# Mutating a minibinder against a bacterial carboxypeptidase regulatory-like domain

The target is a carboxypeptidase regulatory-like domain-containing protein from Bacteroidota. Its site is a patch of lysine-rich loops beside aromatic residues on strands, and the binder is a helical protein of 88 residues. All structures and outcomes here are computed, and none has been confirmed by experiment.

Target sequence: MKKYIIYSLLLSLFLCSCKKNELGGKAEIKGQVKHHTKVIANATVYIKFNAKEFPGTDVSLYNDKVTADANGNYTIKCYKGDYYLYAVGTDVDVPPPSIVKGGAPISVRNKEVVEAELAVTE

Starting binder sequence: ESLEEAKREIEEFIQKYRNYPEVKEVAELVEENKNDEEILREIAEIIRENADEETPEERAKEVRDQAIFNVYNMREARGEPPSSSQHQ

The predicted pose of the binder on its target:
């Protein structure tokens, strides 16, 4: 019993220290994903850290992602820095495959709340 | 700001808050990057930008967290391995 508790505690500490490049902090980026006037529900917003230019359409290039809600609203808690946000979603009014996408660079100052609409297009 | 000003600001911070474990982590990060002017200037900027935290404990935590994140991404952008203090 005591041996397993010690090993479990050590493993937990080791696992916690392995996650060093994750979002956190007291700044915030928030807004809506929109195609013209239409909010894009459940869009995925991919996030590239330390970037001022579009990284590309390959989503594996991005460090993290969040999902917009049913009203197209997204929220990202973050540190100060430069980010590139790349939104991908579905608009059923667009001809198949109905994919809309778009991105924008966002710079965030320490503890700032930035409001940013993410415009997507076919 | 000059490199010498950045180094002075870093040393003053580390000495003033030396009793916090978060500041020990900052000191290790600074030592591992002591020959990197861009990283040292960034750490000094982070220290200044968090001077308004309500408590020394909160300041130490915010500086540590921001510095670890930013230095990691600065090195990654250059194609460099993470610093030893950023290893598991």

At the outset, acidic residues in the binder's helix 3, the following loop and helix 4 pair with target K26, K80 and K111. Helix 4 also lies against target N21, E22, L23, F49 and Y79. Each candidate is made from, and compared with, the working design, meaning the best so far. Mutations always refer to the binder.

## E49W/D65K/F69L

E49W/D65K/F69L gives a far poorer predicted binder and is discarded. In helix 3, binder E49 forms a salt bridge with target K80 and a backbone hydrogen bond with N110. In helix 4, D65 touches target Y79, while F69 rests among E22, L23, F49 and Y79. The candidate has no reliable modelled placement, so lost charge pairing and lost aromatic surface are both only suspects.

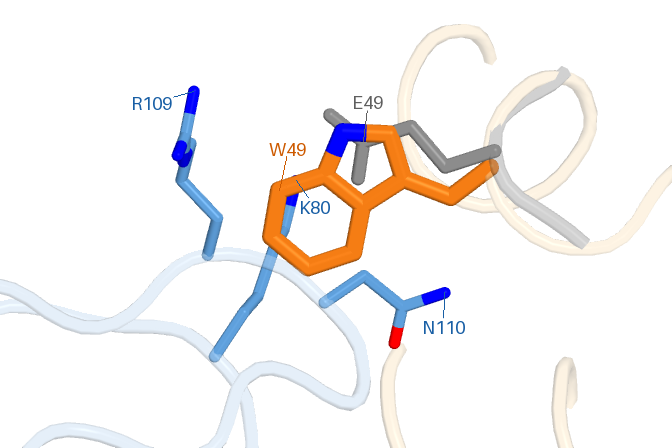
E49W is overlaid on the earlier pose near target K80, R109 and N110, with the old side chain gray, the new one orange and target residues blue. Dashes in these pictures mark polar contacts in a single prediction; the description keeps to bonds found in a majority of the models.

## E49K/D65L

Predicted affinity is much lower with E49K/D65L, and the starting design stays. Again the binder cannot be placed with confidence. Lysine at 49 would face target K80 with a like charge, and leucine removes the acid beside target Y79. Repulsion is plausible, though neither mutation is tested alone.

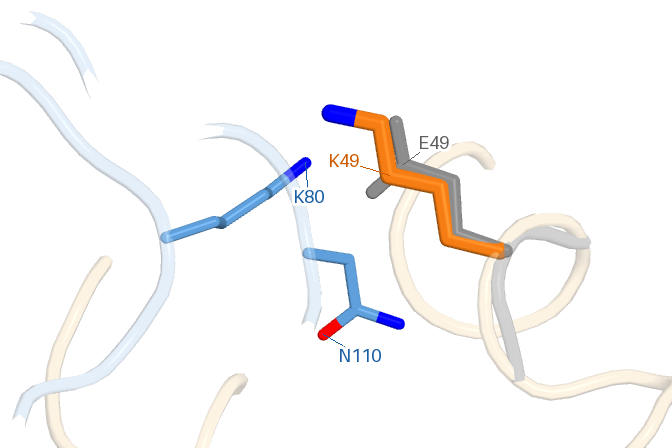
E49K is overlaid on the earlier pose beside target K80 and N110.

## F69N

F69N is predicted to bind more weakly and is not kept. Asparagine touches target N21 and Y79 and hydrogen-bonds to the E22 backbone, but gives up the ring's contacts with L23 and F49. Binder E76 gains a hydrogen bond to target N21, while E49 loses its bond to N110 and D65 leaves Y79. The new polar bonds apparently cannot replace a broad nonpolar surface.

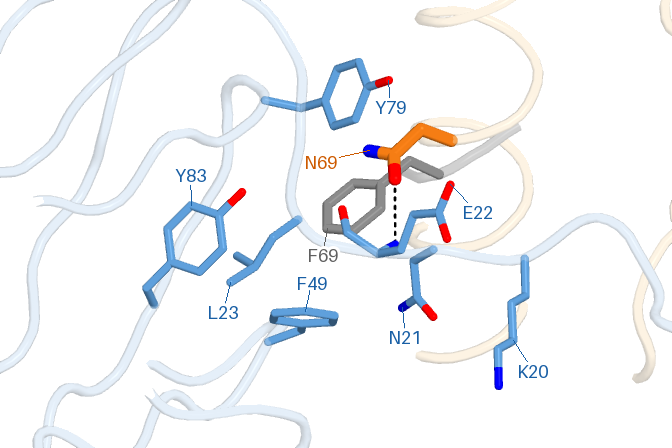
F69N is shown among target residues including N21, E22, L23, F49 and Y79.

## E42Q

E42Q is predicted to be tolerated, with no real gain, so E42 stays. Neutralizing this helix 3 residue reduces its salt bridge with target K80 to a glancing contact, while binder N70 gains a hydrogen bond to the K80 backbone. The bridge seems dispensable, perhaps because binder E45 and E49 also pair with that lysine.

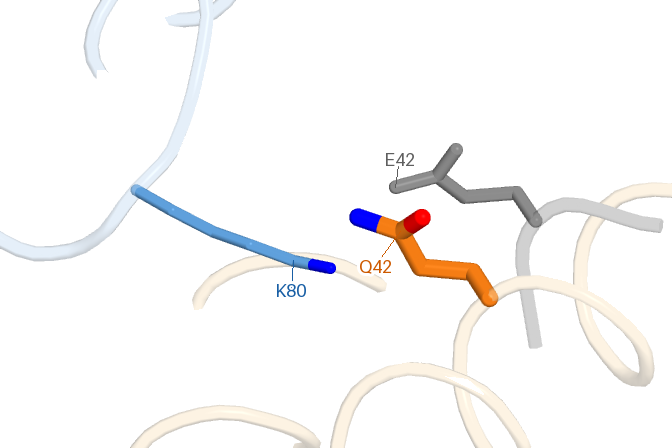
E42Q is shown beside target K80.

## Q66N

The calculation favors Q66N, which enters the working design. This helix 4 amide becomes one methylene shorter and still lies against target Y79, while binder F69 loses touch with target L23. The contacts do not explain the gain.

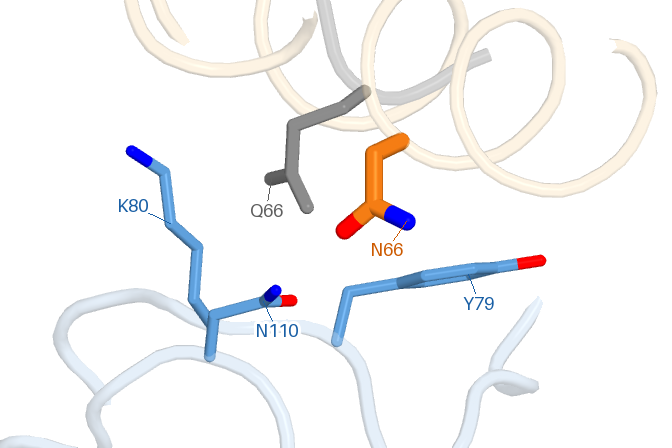
Q66N is shown with target Y79, K80 and N110.

## N70Q

N70Q yields a better predicted binder and is carried forward. Asparagine, in helix 4, only grazes target K80, whereas glutamine lies against it and hydrogen-bonds to its backbone. The extra reach probably brings the amide within bonding distance. Elsewhere, binder N50 switches its hydrogen bond from target N110 to K111, E62 loses its salt bridge with K26, and N73 leaves F49.

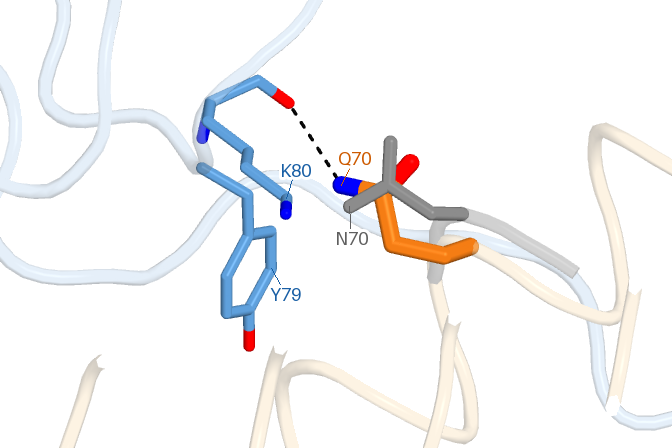
N70Q is shown beside target Y79 and K80.

## R59Y/S83P

Predicted affinity is higher with R59Y/S83P, and both mutations are kept. Neither position 59, in helix 4, nor 83, in the tail, holds a steady target contact before or after. Binder N50 returns its hydrogen bond from target K111 to N110. Proline might stiffen the tail, but the contacts offer no clear cause and neither mutation can take the credit.

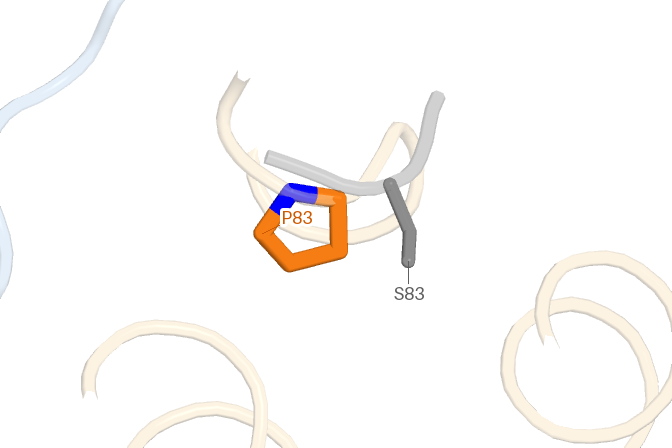
S83P is shown with no target residue close enough to draw.

## Y72I/N73S

Y72I/N73S is predicted to be damaging and is dropped. In helix 4, Y72 covers target K20 and N21, but isoleucine reaches only N21. Serine keeps the backbone hydrogen bond that N73 makes with target N50, yet loses the bond to N21. The binder shifts, gaining contacts with target L23 and N63 while Q70 no longer rests against K80. The smaller side chains probably hold the loop around N21 less well.

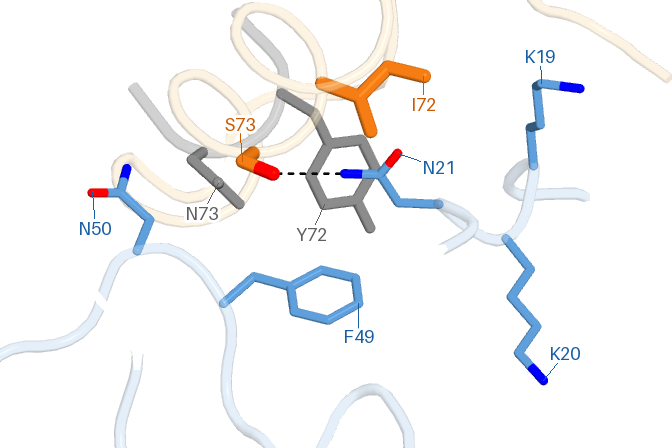
Y72I and N73S are shown with target K19, K20, N21, F49 and N50.

## I46T/E49Q/E62F

The calculation disfavors I46T/E49Q/E62F, leaving the working design unchanged. Threonine gives up the faint contact of I46, in helix 3, with target K80. Glutamine at 49 preserves the backbone bond to target N110 but replaces the K80 salt bridge with a hydrogen bond. Phenylalanine at 62, in helix 4, extends contact from target K26 to G25 and K111. Shedding acids beside lysines may cost more than the added packing returns.

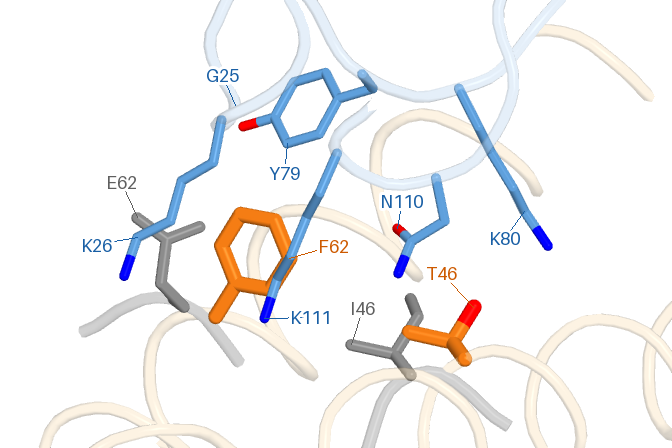
E62F and I46T are shown with target G25, K26, Y79, K80, N110 and K111.

## D65E/Y72E/E76R

D65E/Y72E/E76R is predicted to bind far more weakly and is set aside. Glutamate at 65 still meets target Y79, but at 72 it abandons K20 and N21. Arginine at 76, also in helix 4, merely brushes target F49 and N63. The binder moves, F69 loses target N21 and E22, and N73 loses its bond to N21. Release of this loop is a likely cause, although the three mutations cannot be separated.

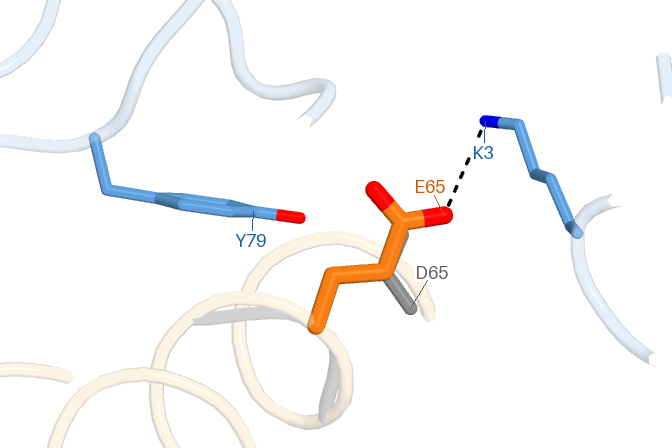
D65E is shown with target K3 and Y79, with the old binder overlaid on the new pose.

## K24R

K24R leaves predicted affinity essentially unchanged and is not adopted. This helix 2 position keeps its positive charge and has no lasting target contact in either form.

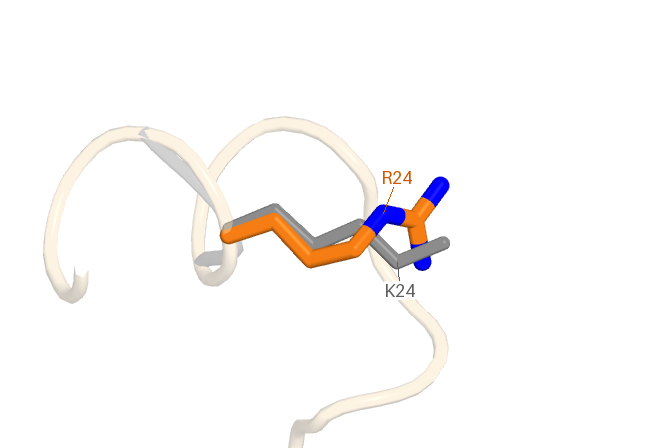
K24R is shown with the old binder overlaid on the new pose and no target residue near enough to draw.

## E53K

E53K is strongly disfavored by the calculation, so E53 remains. From the loop after helix 3, this glutamate forms salt bridges with target K26 and K111. With lysine there, no dependable pose emerges. The charge reversal presumably turns attraction to both lysines into repulsion, and here the effect belongs to a single mutation.

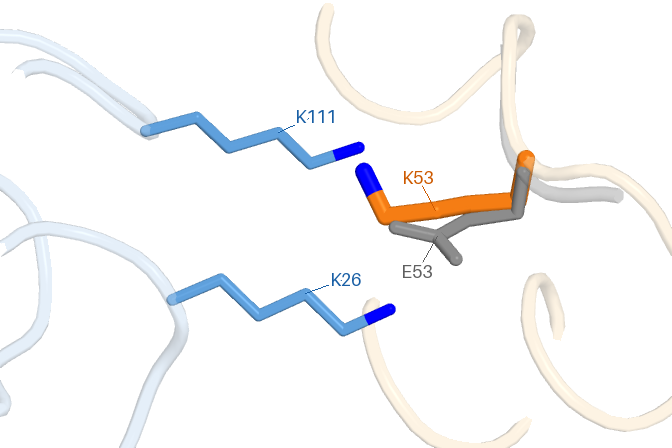
E53K is overlaid on the earlier pose with target K26 and K111.

## N50A/E62N

N50A/E62N produces a much poorer predicted binder and is rejected. Alanine cannot make the hydrogen bond from binder N50, in helix 3, to target N110. E62 rests against target K26, whereas asparagine only skims K26, N110 and K111. Binder E49 also loses its backbone bond to N110, and F69 leaves N21. The pair seems to loosen the hold on N110 while removing an acid from a basic patch.

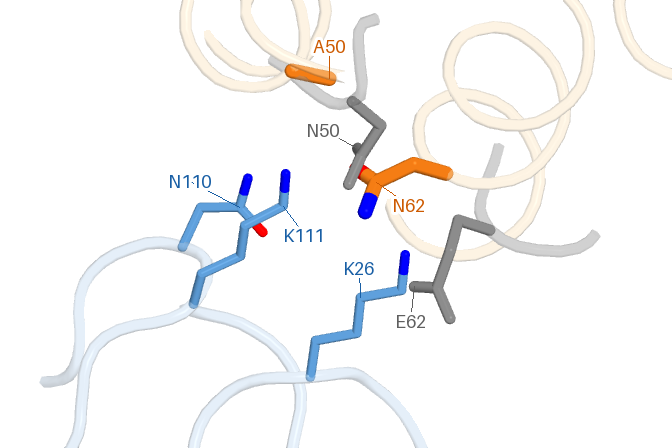
E62N and N50A are shown with target K26, N110 and K111.

## E28K/N33Y/H87L

E28K/N33Y/H87L is predicted to bind more tightly and becomes the working design. Positions 28 and 33, in helix 2, remain without steady target contacts. In the tail, H87 hardly reaches target S17, but leucine settles against C18, as does binder P82. Binder Y72 gains a hydrogen bond to the target K19 backbone, and F69 regains L23. Nonpolar packing at C18 is a reasonable explanation, but H87L is never tested alone.

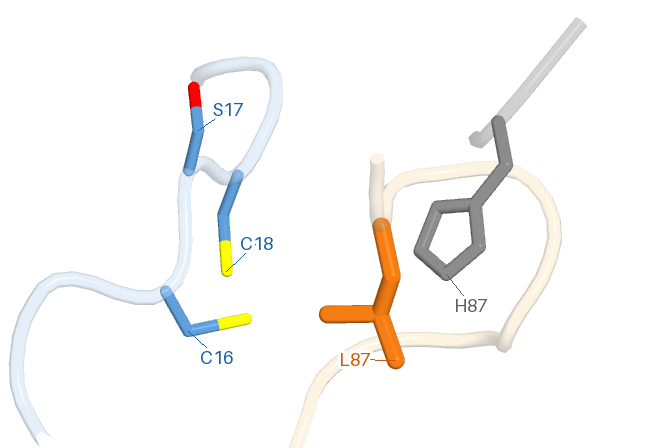
H87L is shown with target C16, S17 and C18, with the old binder overlaid on the new pose.

## D65R/F69T

Predicted affinity falls sharply with D65R/F69T, and neither mutation is retained. In the working design, F69 touches target N21, E22, L23, F49, Y79 and Y83, and D65 adjoins Y79. The candidate has no trustworthy pose. Threonine is probably too small to span that surface, and arginine adds positive charge near an already basic site.

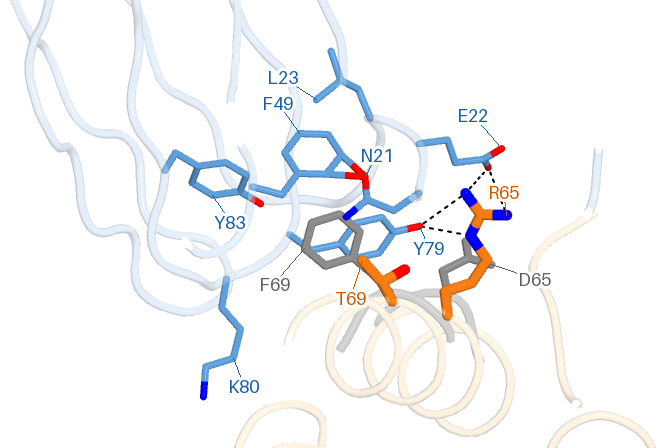
F69T and D65R are shown with target N21, E22, L23, F49, Y79, K80 and Y83.

## N66Q/Y72K/N73V

N66Q/Y72K/N73V is a poorer predicted binder, so the working design stands. Glutamine at 66 keeps target Y79 and adds a hydrogen bond to N110, but undoes a favored mutation. Lysine at 72 loses the tyrosine's contacts with target K19, K20 and N21. Valine at 73 touches target F49 and N50 but cannot hydrogen-bond to N21. The pose shifts and F69 also leaves N21, again suggesting that this loop matters.

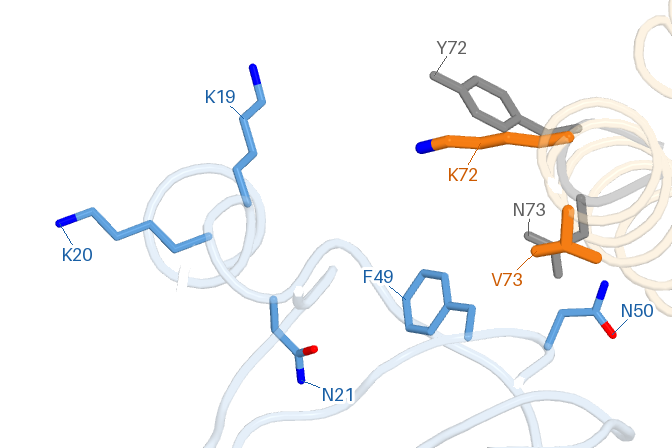
N73V and Y72K are shown with target K19, K20, N21, F49 and N50.

## The resulting design

The best design carries E28K/N33Y/R59Y/Q66N/N70Q/S83P/H87L. It is a far better predicted binder than the start, with a confidently modelled interface.

Final binder sequence: ESLEEAKREIEEFIQKYRNYPEVKEVAKLVEEYKNDEEILREIAEIIRENADEETPEEYAKEVRDNAIFQVYNMREARGEPPPSSQLQ

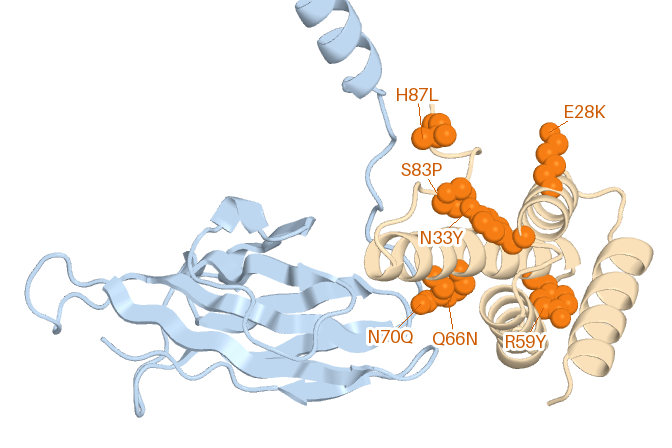
The whole complex is shown with the target pale blue, the binder pale orange and side chains that differ from the start as orange spheres.

## What this target wants

The predictions favor acids facing the target's lysines: binder E53 between K26 and K111 and, on the evidence of combined mutations, E49 at K80 and E62 near K26. The charge at binder 42 appears optional.

Along helix 4, they favor a large nonpolar ring at 69, asparagine over glutamine at 66 beside target Y79, and glutamine at 70 to reach the K80 backbone. Combined mutations also support binder Y72 and N73 at the target's K19–N21 loop, binder N50 bonding to target N110, and leucine at 87 against target C18.

The calculation disfavors placing positive charge opposite the lysines, shrinking F69, and giving up the contacts around target N21 and N110. Every candidate altering binder D65 is predicted to fare far worse, but each carries other mutations, so keeping that aspartate is a precaution.